# Minibinder substitutions against an Alcaligenaceae NlpC/P60 domain-containing protein

The binder covers a surface of this NlpC/P60 domain-containing protein where a polar loop leads into a strand and then a helix. Phenylalanine and proline on the strand join alanines and a leucine on the helix to form a nonpolar patch, bordered by charged and polar residues.

Target sequence: MSIDFLLGRVYDRKTNNCLHFAADAWEHLTGDRRLHQVKEEDFAAGRLSTLFRGMRKLSGPSMFPSIALMETLHGDAHIAVCVRGRLLHINESGASFFPVEAQTALYRNMRFYA

Starting minibinder, 66 residues: DEYARRGRRLLDPWFKAFEDGGAVDAAADDALDFYLEIKRKMRAPLSELLRAYLTIIERFVLAYLQ

Modelled complex:
């Protein structure tokens, strides 16, 4: 599977956090490198308008690649790539590719853009 | 949190096998064993990630075994 190489990655707050991982995954699936340009402080503050220039908010999860924004139960910003109805993302427990429906145990307020 | 990492890792093969039509029973047994281990042994508050993975096991794996 073309994403298996991502699933072995190890979380690191400074070098491989949710934003770094999502940027790599998004580039891998779409060729779009713009997520790499997002500063962590802007992401944490919700200043994402430049990121989503030319994107639309979807009604829900997608089978095609989309960017998923959400919050942890503590209210911290979290980001994933959605594809095949699943979230491709990393947190402190590691990288995962579970169905979106399972992720409601961990995250709130999911929004999808493509 | 080592328990949260174990919970996440145990769910990988289950979701793969379940969606690909593979050997779901062995993966479910592993997840059930982990679930019961935590329920039996843990006395302290569980981390949020571990609680979430136990919830996922309840919702998806244990429901399948019913």
């Amino acid at each position: 599977m073309s994403i298996d190489f991502l699933l072995g990655r190890v979380y690191d707050r400074k070098t491989n956090n949710c934003l770094h991982f999502a940027a790599d995954a998004w580039e891998h699936l779409t060729g779009d490198r713009r997520l790499h340009q997002v500063k962590e402080e802007d992401f944490a503050a919700g200043r994402l308008s430049t990121l989503f220039r030319g994107m639309r908010k979807l009604s829900g999860p997608s089978m095609f690649p989309s960017i998923a924004l959400m919050e942890t139960l503590h209210g911290d910003a979290h980001i994933a790539v959605c594809v095949r109805g699943r979230l491709l993302h990393i947190n402190e427990s590691g990288a995962s590719f579970f169905p979106v429906e399972a992720q409601t145990a961990l995250y709130r307020n999911m929004r999808f853009y493509a | 949190d080592e328990y949260a990492r174990r919970g996440r890792r145990l769910l990988d093969p289950w979701f793969k096998a379940f969606e690909d039509g593979g050997a779901v029973d062995a993966a479910a047994d592993d997840a059930l064993d982990f679930y019961l281990e935590i329920k039996r042994k843990m006395r302290a508050p569980l981390s949020e990630l571990l609680r979430a993975y136990l919830t996922i096991i309840e919702r998806f794996v244990l429901a399948y075994l019913q």

Every binding outcome below is computed from the interface of a predicted structure, and nothing is measured. Each trial is compared with the parent sequence, meaning the best design up to that point.

## 1. L49F+F60V

The predicted effect of L49F+F60V, both in binder helix 3, is strongly negative. In the parent sequence, Leu49 grazes the target's Asn91–Ser93 loop, and Phe60 rests against target Glu101 and Ala102. The variant cannot be placed reliably. Crowding at position 49 or lost packing at 60 could be responsible.

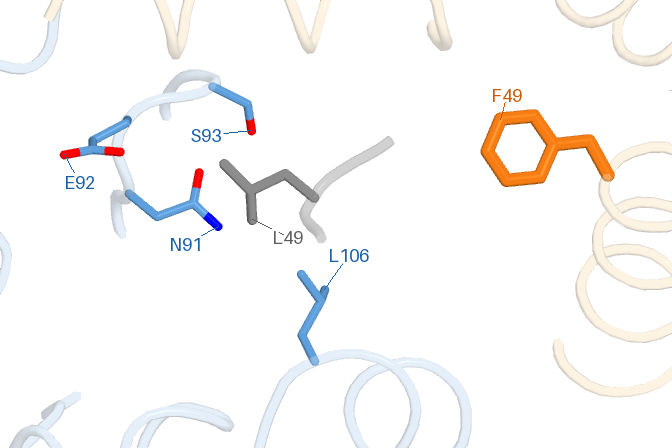
L49F overlaid on the parent pose, with the old side chain gray, the new one orange, and target Asn91, Glu92, Ser93 and Leu106 blue. In every panel, a dashed line is a polar contact in that particular model; the description keeps to bonds found in a majority of the models.

## 2. D29R+K39S

D29R+K39S, in helix 2, gives much lower predicted affinity. Neither original residue contacts the target consistently, so the contacts do not explain why a convincing complex no longer forms.

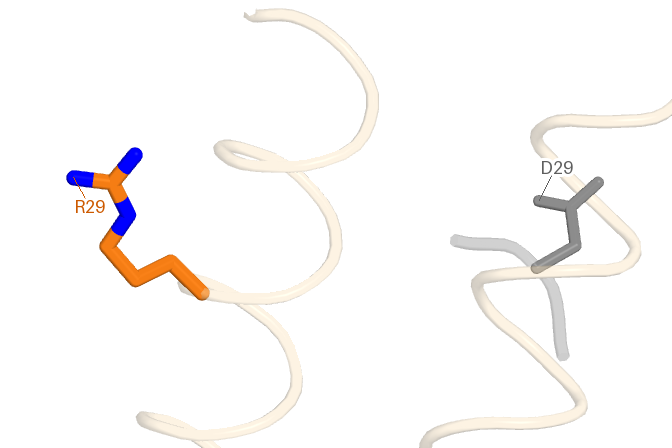
D29R overlaid on the parent pose, with no target residue near enough to draw.

## 3. L50A

With L50A in helix 3, predicted affinity is essentially unchanged. Neither leucine nor alanine engages the target here. Neighbouring Leu49 picks up contact with target Asn91 without evident benefit, and the substitution is not kept.

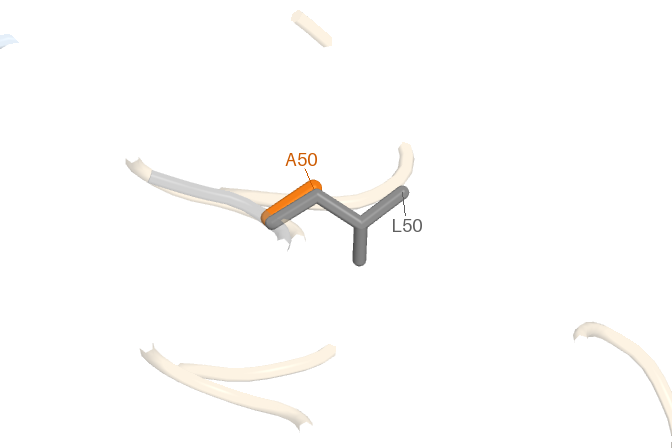
L50A, with no target residue close enough to show.

## 4. E19W+E48Y

E19W+E48Y has a negative predicted effect. In helix 1, Trp19 lies against target Arg86 and Pro99 but gives up the Glu19 salt bridge to Arg86. The backbone of binder Phe15 also loses its hydrogen bond to that arginine. In helix 3, Tyr48 keeps contact with target Leu73 and trades a hydrogen bond to His74 for packing and a backbone hydrogen bond at Leu106. The new aromatic contacts apparently do not repay the lost polar ones.

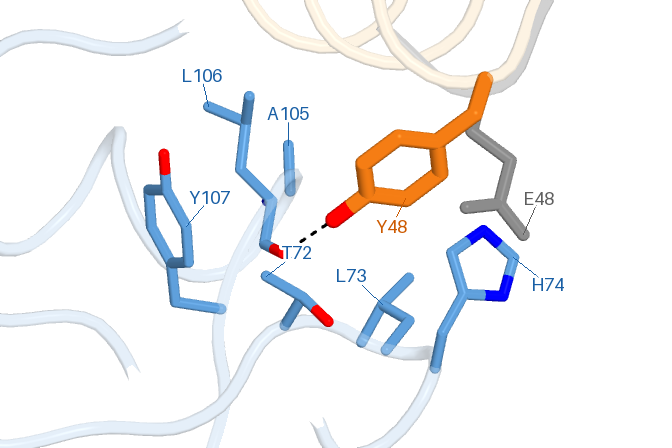
E48Y among target residues including Leu73, His74 and Leu106.

## 5. R8Y+I56M

Predicted affinity is far lower with R8Y+I56M. Arg8, in helix 1, normally hydrogen-bonds to the backbone of target Ser93 and Ala95, while Ile56, in helix 3, sits against target Ala102 and Ala105. No dependable binding mode emerges. Tyrosine cannot reproduce arginine's spread of hydrogen-bond donors, and flexible methionine may fit the alanines less well.

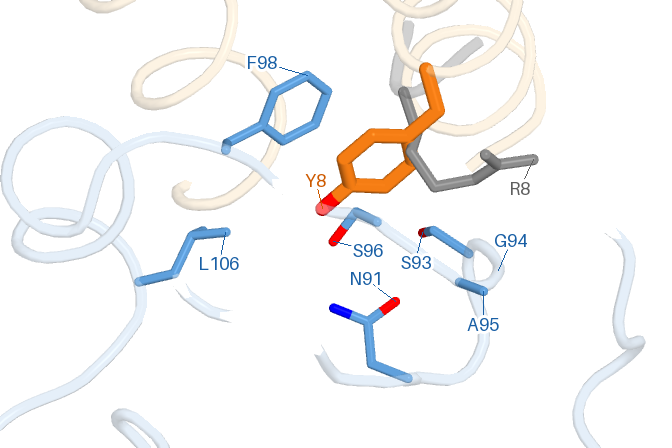
R8Y beside target Asn91, Ser93–Ser96, Phe98 and Leu106.

## 6. D12L+I56V

For D12L+I56V, the predicted effect is sharply negative. Asp12, in helix 1, only brushes target Phe98 in the parent sequence, and the variant's placement is uncertain. Valine may be too short to fill Ile56's space against the target alanines, or leucine may be unsuitable at position 12.

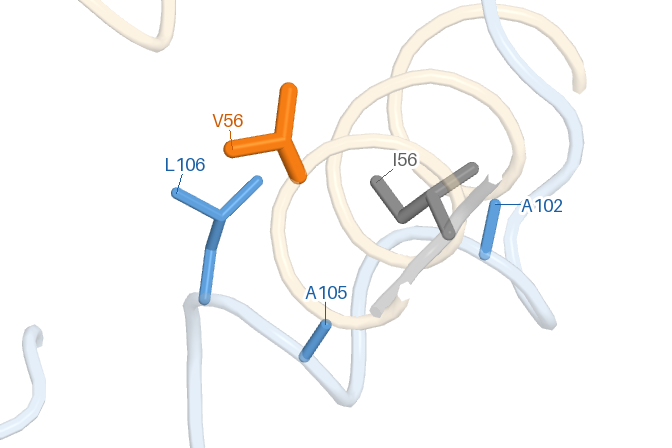
I56V superposed on the parent pose near target Ala102, Ala105 and Leu106.

## 7. A52G

A52G, in helix 3, gives much higher predicted affinity. Ala52 presses against target Ala105 and Leu106, whereas glycine hardly reaches them. Elsewhere, binder Phe15 gains contact with target Ala102, binder Leu49 meets target Asn91, and binder Glu48 hydrogen-bonds to the backbone of target Leu73. Glycine usually costs helix stability, but removing the methyl group plausibly lets the surrounding residues settle closer. This variant becomes the parent sequence.

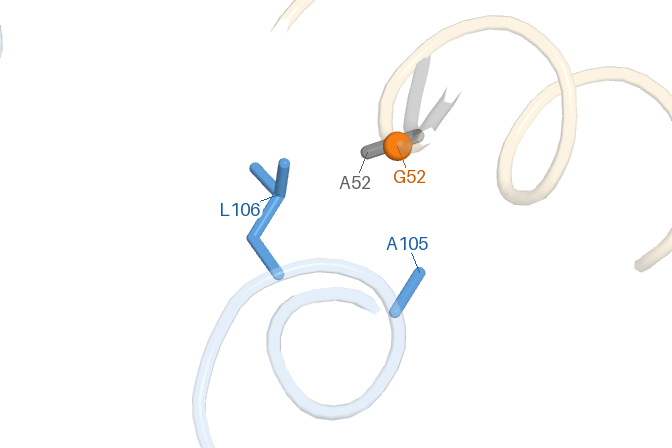
A52G opposite target Ala105 and Leu106.

## 8. R5K+R8Q+F60R

R5K+R8Q+F60R has a large negative predicted effect. In the parent sequence, Arg5 and Arg8 of helix 1 both lean on target Ser93. The variant has no well-defined placement. Shorter side chains may loosen the hold on that loop, and Arg60 puts a charge where a phenyl ring covered target Ala102.

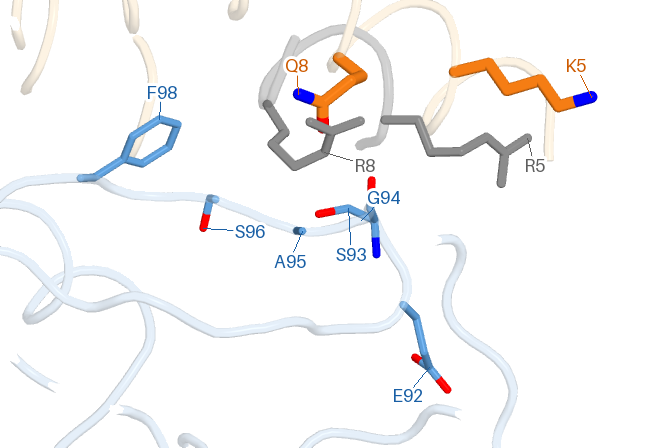
R8Q and R5K overlaid on the parent pose beside target Glu92–Ser96 and Phe98.

## 9. R8M+L11W+R59I

With R8M+L11W+R59I, predicted affinity is much lower. Methionine cannot make Arg8's hydrogen bonds to the target backbone, and tryptophan may crowd the spot where Leu11 meets target Phe98. Arg59, in helix 3, only skims target Thr104 and Ala105 in this parent. No reliable complex is available to distinguish these effects.

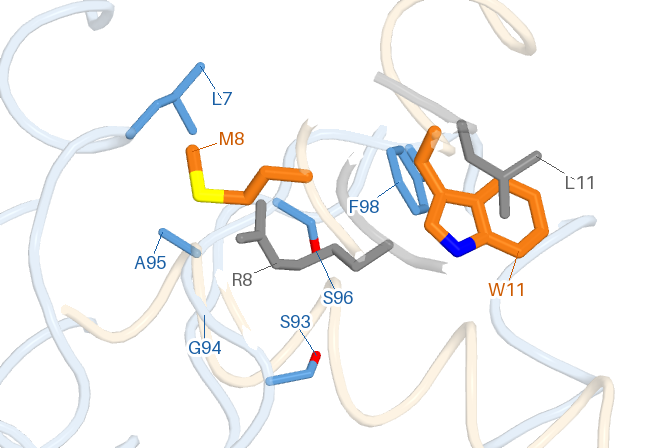
R8M and L11W superposed on the parent pose with target Leu7, Ser93–Ser96 and Phe98.

## 10. F15L+G52V+R59S

The predicted effect of F15L+G52V+R59S is strongly negative. Leucine removes the helix 1 ring that spans target Phe98, Pro99 and Ala102, valine adds bulk where glycine outperformed alanine, and serine replaces the lightly engaged Arg59. The first two look likelier to explain why the variant finds no settled position, though neither is isolated.

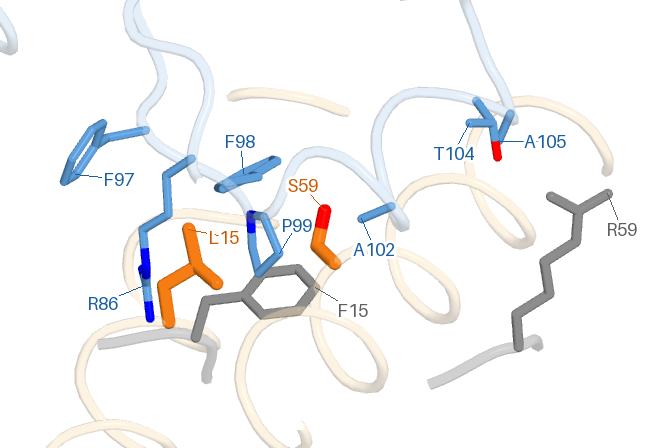
F15L and R59S overlaid on the parent pose near target residues including Arg86, Phe98, Pro99 and Thr104.

## 11. T55I+I56L

T55I+I56L, in helix 3, leaves predicted affinity far lower. Both original residues contact target Ala105, and Ile56 also meets target Ala102. The variant cannot be positioned with confidence, although both replacements are nonpolar, suggesting that shape matters against this target helix.

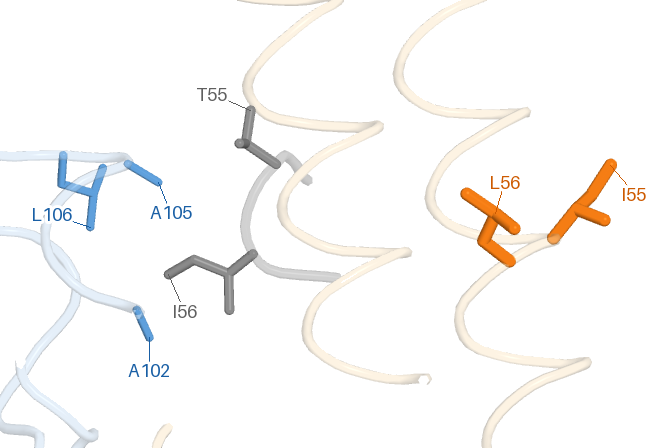
I56L and T55I superposed on the parent pose facing target Ala102, Ala105 and Leu106.

## 12. L11Y

L11Y, in helix 1, has a strongly negative predicted effect. Leu11 sits against target Phe98, and replacing it is enough to leave the complex poorly defined. Tyrosine's larger ring or polar hydroxyl probably does not fit this nonpolar contact.

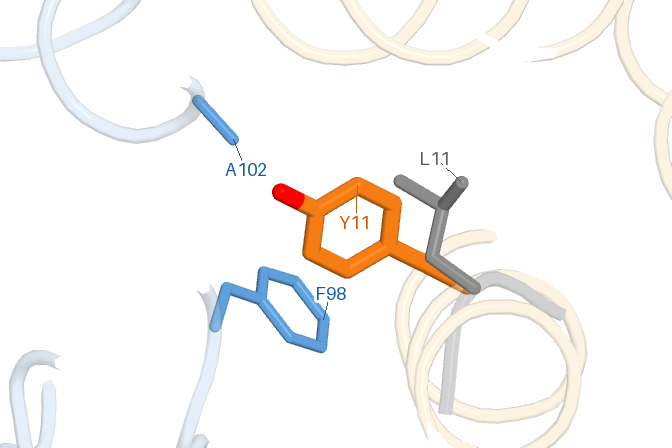
L11Y overlaid on the parent pose next to target Phe98 and Ala102.

## 13. F18T+L32K

Predicted affinity is higher with F18T+L32K. Phe18, in helix 1, makes no persistent target contact, and Thr18 merely grazes target Arg86. Position 32, in helix 2, stays out of the interface. The contacts do not explain the gain, though a more polar binder surface might contribute. Both substitutions carry forward.

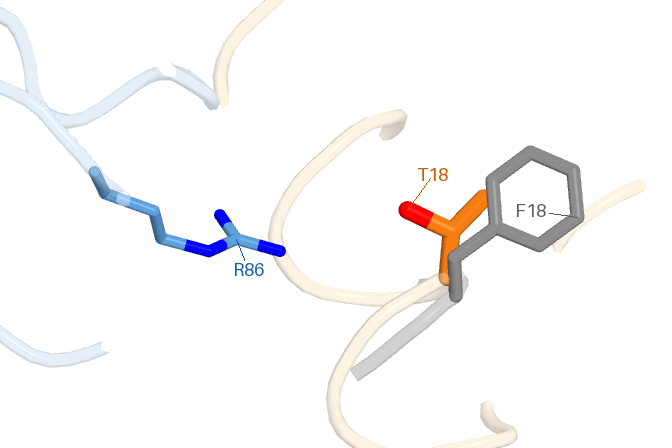
F18T near target Arg86.

## 14. F15P+E19Q+R59Q

F15P+E19Q+R59Q produces much lower predicted affinity. Proline removes Phe15's aromatic packing and may distort helix 1. Neutral glutamine cannot maintain the salt bridges that Glu19 now makes with target Arg84 and Arg86. Either could explain the lack of a credible complex, while Arg59 has little contact to lose.

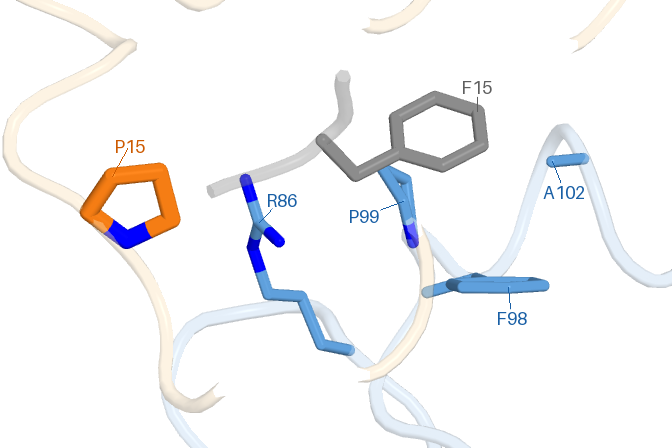
F15P superposed on the parent pose with target Arg86, Phe98, Pro99 and Ala102.

## 15. T55I

The predicted effect of T55I alone is about neutral. Isoleucine rests on target Ala105 just as threonine does, and the parent sequence keeps Thr55. This tolerance points to I56L as the likelier problem in trial 11, although that trial had a slightly different parent.

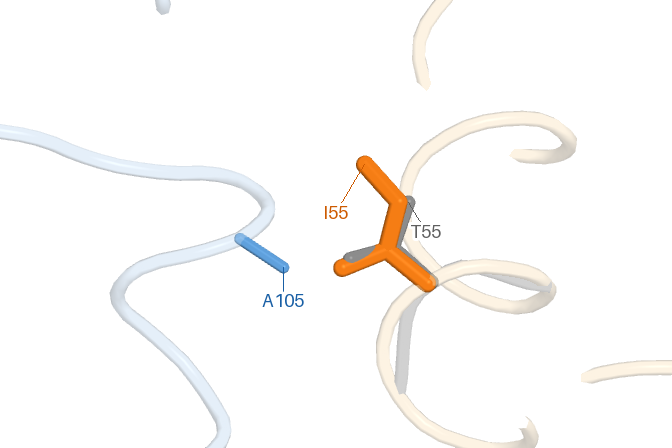
T55I against target Ala105.

## 16. R8Y+E19W+L49K

For R8Y+E19W+L49K, predicted affinity is far lower. The substitutions remove Arg8's hydrogen-bonding group and Glu19's charge, and put lysine where Leu49 lies along target Asn91 and Glu92. The resulting orientation is unreliable, and any of these changes could contribute.

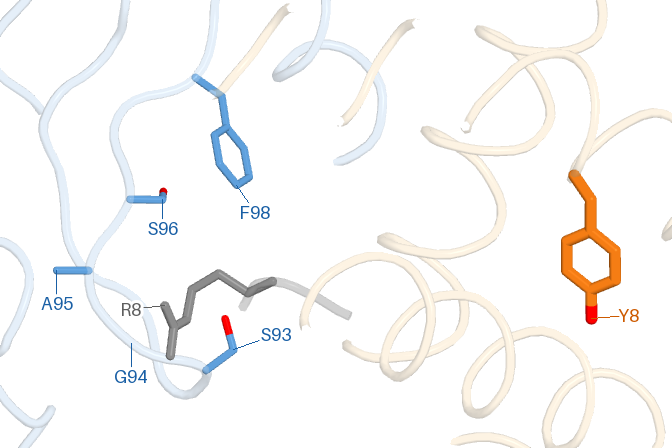
R8Y overlaid on the parent pose beside target Ser93–Ser96 and Phe98.

## 17. K16E+E19D

K16E+E19D, in helix 1, has a sharply negative predicted effect. Aspartate keeps Glu19's charge but may fall short of target Arg84 and Arg86. Lys16 has no consistent contact in this parent, but it pairs with target Asp4 in the starting design, so glutamate could be repelled there. No trustworthy complex emerges to support either explanation.

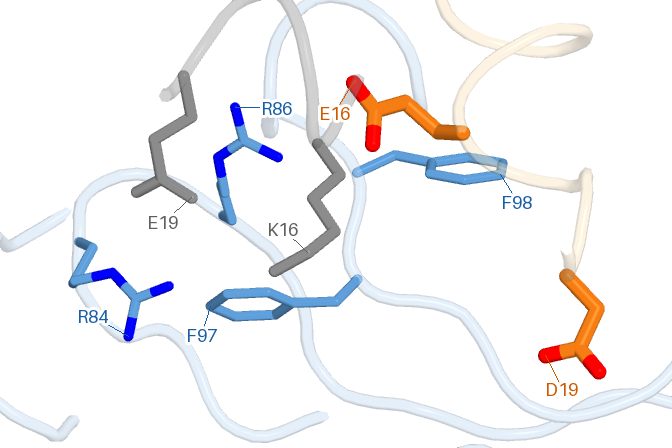
E19D and K16E superposed on the parent pose near target Arg84, Arg86, Phe97 and Phe98.

## 18. D12N+P13R+A26E

The predicted effect of D12N+P13R+A26E is positive. Where Asp12 only brushed target Phe98, Asn12 hydrogen-bonds to the backbone of target Ala95 and Phe97 and fits against Ser96 and Phe98. Its amide can both donate and accept hydrogen bonds, which suits exposed strand backbone.

Binder Lys16 regains its salt bridge to target Asp4, binder Leu49 reaches target Leu106, and binder Arg8 exchanges packing against target Phe98 for Ala95. Positions 13 and 26 make no regular target contact before or after, although replacing proline may steady helix 1. Asn12 is a plausible contributor but is not tested alone. All three substitutions are kept.

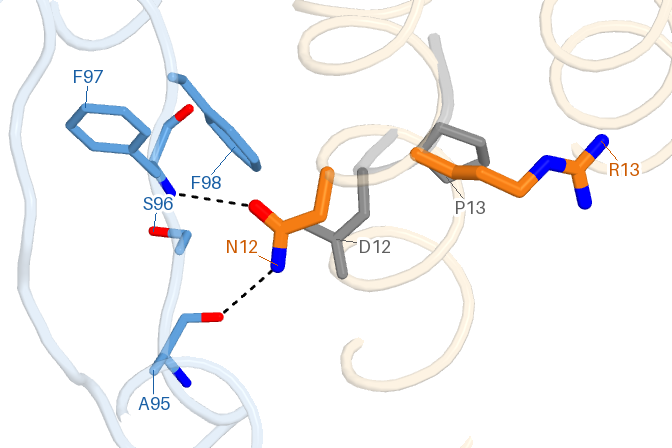
D12N and P13R alongside target Ala95, Ser96, Phe97 and Phe98.

## 19. E48K+G52E+I56K

With E48K+G52E+I56K in helix 3, predicted affinity is much lower. Lys48 reverses the charge of a hydrogen-bond partner of target His74. Glu52 and Lys56 replace glycine and isoleucine facing target Phe98, Ala102, Ala105 and Leu106. The variant has no clear binding mode, perhaps because burying charges on this nonpolar patch is costly.

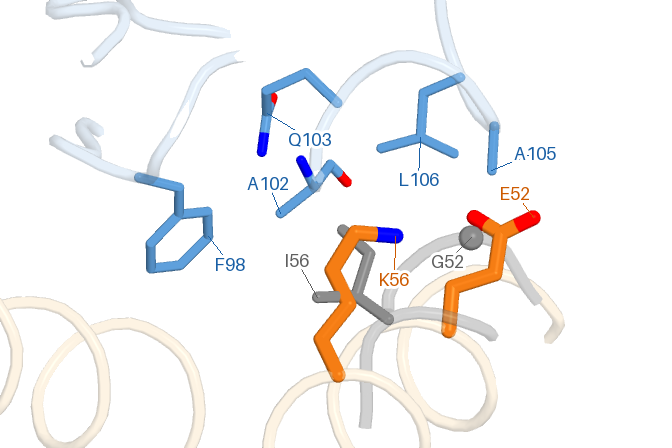
I56K and G52E near target Phe98, Ala102, Gln103, Ala105 and Leu106.

## The resulting design

The best design is the trial 18 variant, carrying D12N+P13R+F18T+A26E+L32K+A52G. Its predicted affinity is much higher than that of the start, and its interface is modelled with confidence.

Final sequence: DEYARRGRRLLNRWFKATEDGGAVDEAADDAKDFYLEIKRKMRAPLSELLRGYLTIIERFVLAYLQ

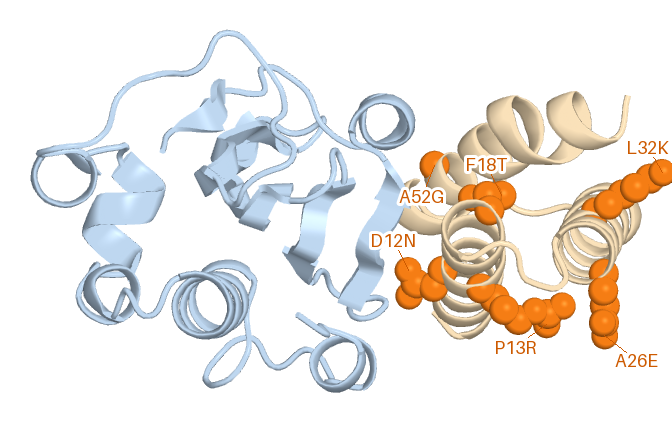
The final complex, with the target pale blue, the binder pale orange, and side chains that differ from the start as orange spheres.

## What this target wants from a binder

The predictions favor a closely fitted nonpolar centre. Binder Leu11, Phe15, Ile56 and Phe60 cover the region around target Phe98 and Ala102, and glycine at binder position 52 leaves room for target Ala105 and Leu106. Binder Leu49 and Tyr53 extend the interface to the target loop, where the tyrosine, never varied, hydrogen-bonds to Asn91 and Ser93.

Around that centre, the favored design offers matched polar groups: Arg8 and Asn12 for the target backbone, Glu19 for target Arg84 and Arg86, Lys16 for target Asp4, and Glu48 for target His74. Alanine at binder position 50 and isoleucine at 55 are tolerated.

Single substitutions argue against tyrosine at position 11 and even a methyl group at 52. With less certainty, because the evidence comes from combined substitutions, the predictions also disfavor replacing Arg8, Phe15, Glu19, Ile56 or Phe60, or placing charge against the nonpolar patch.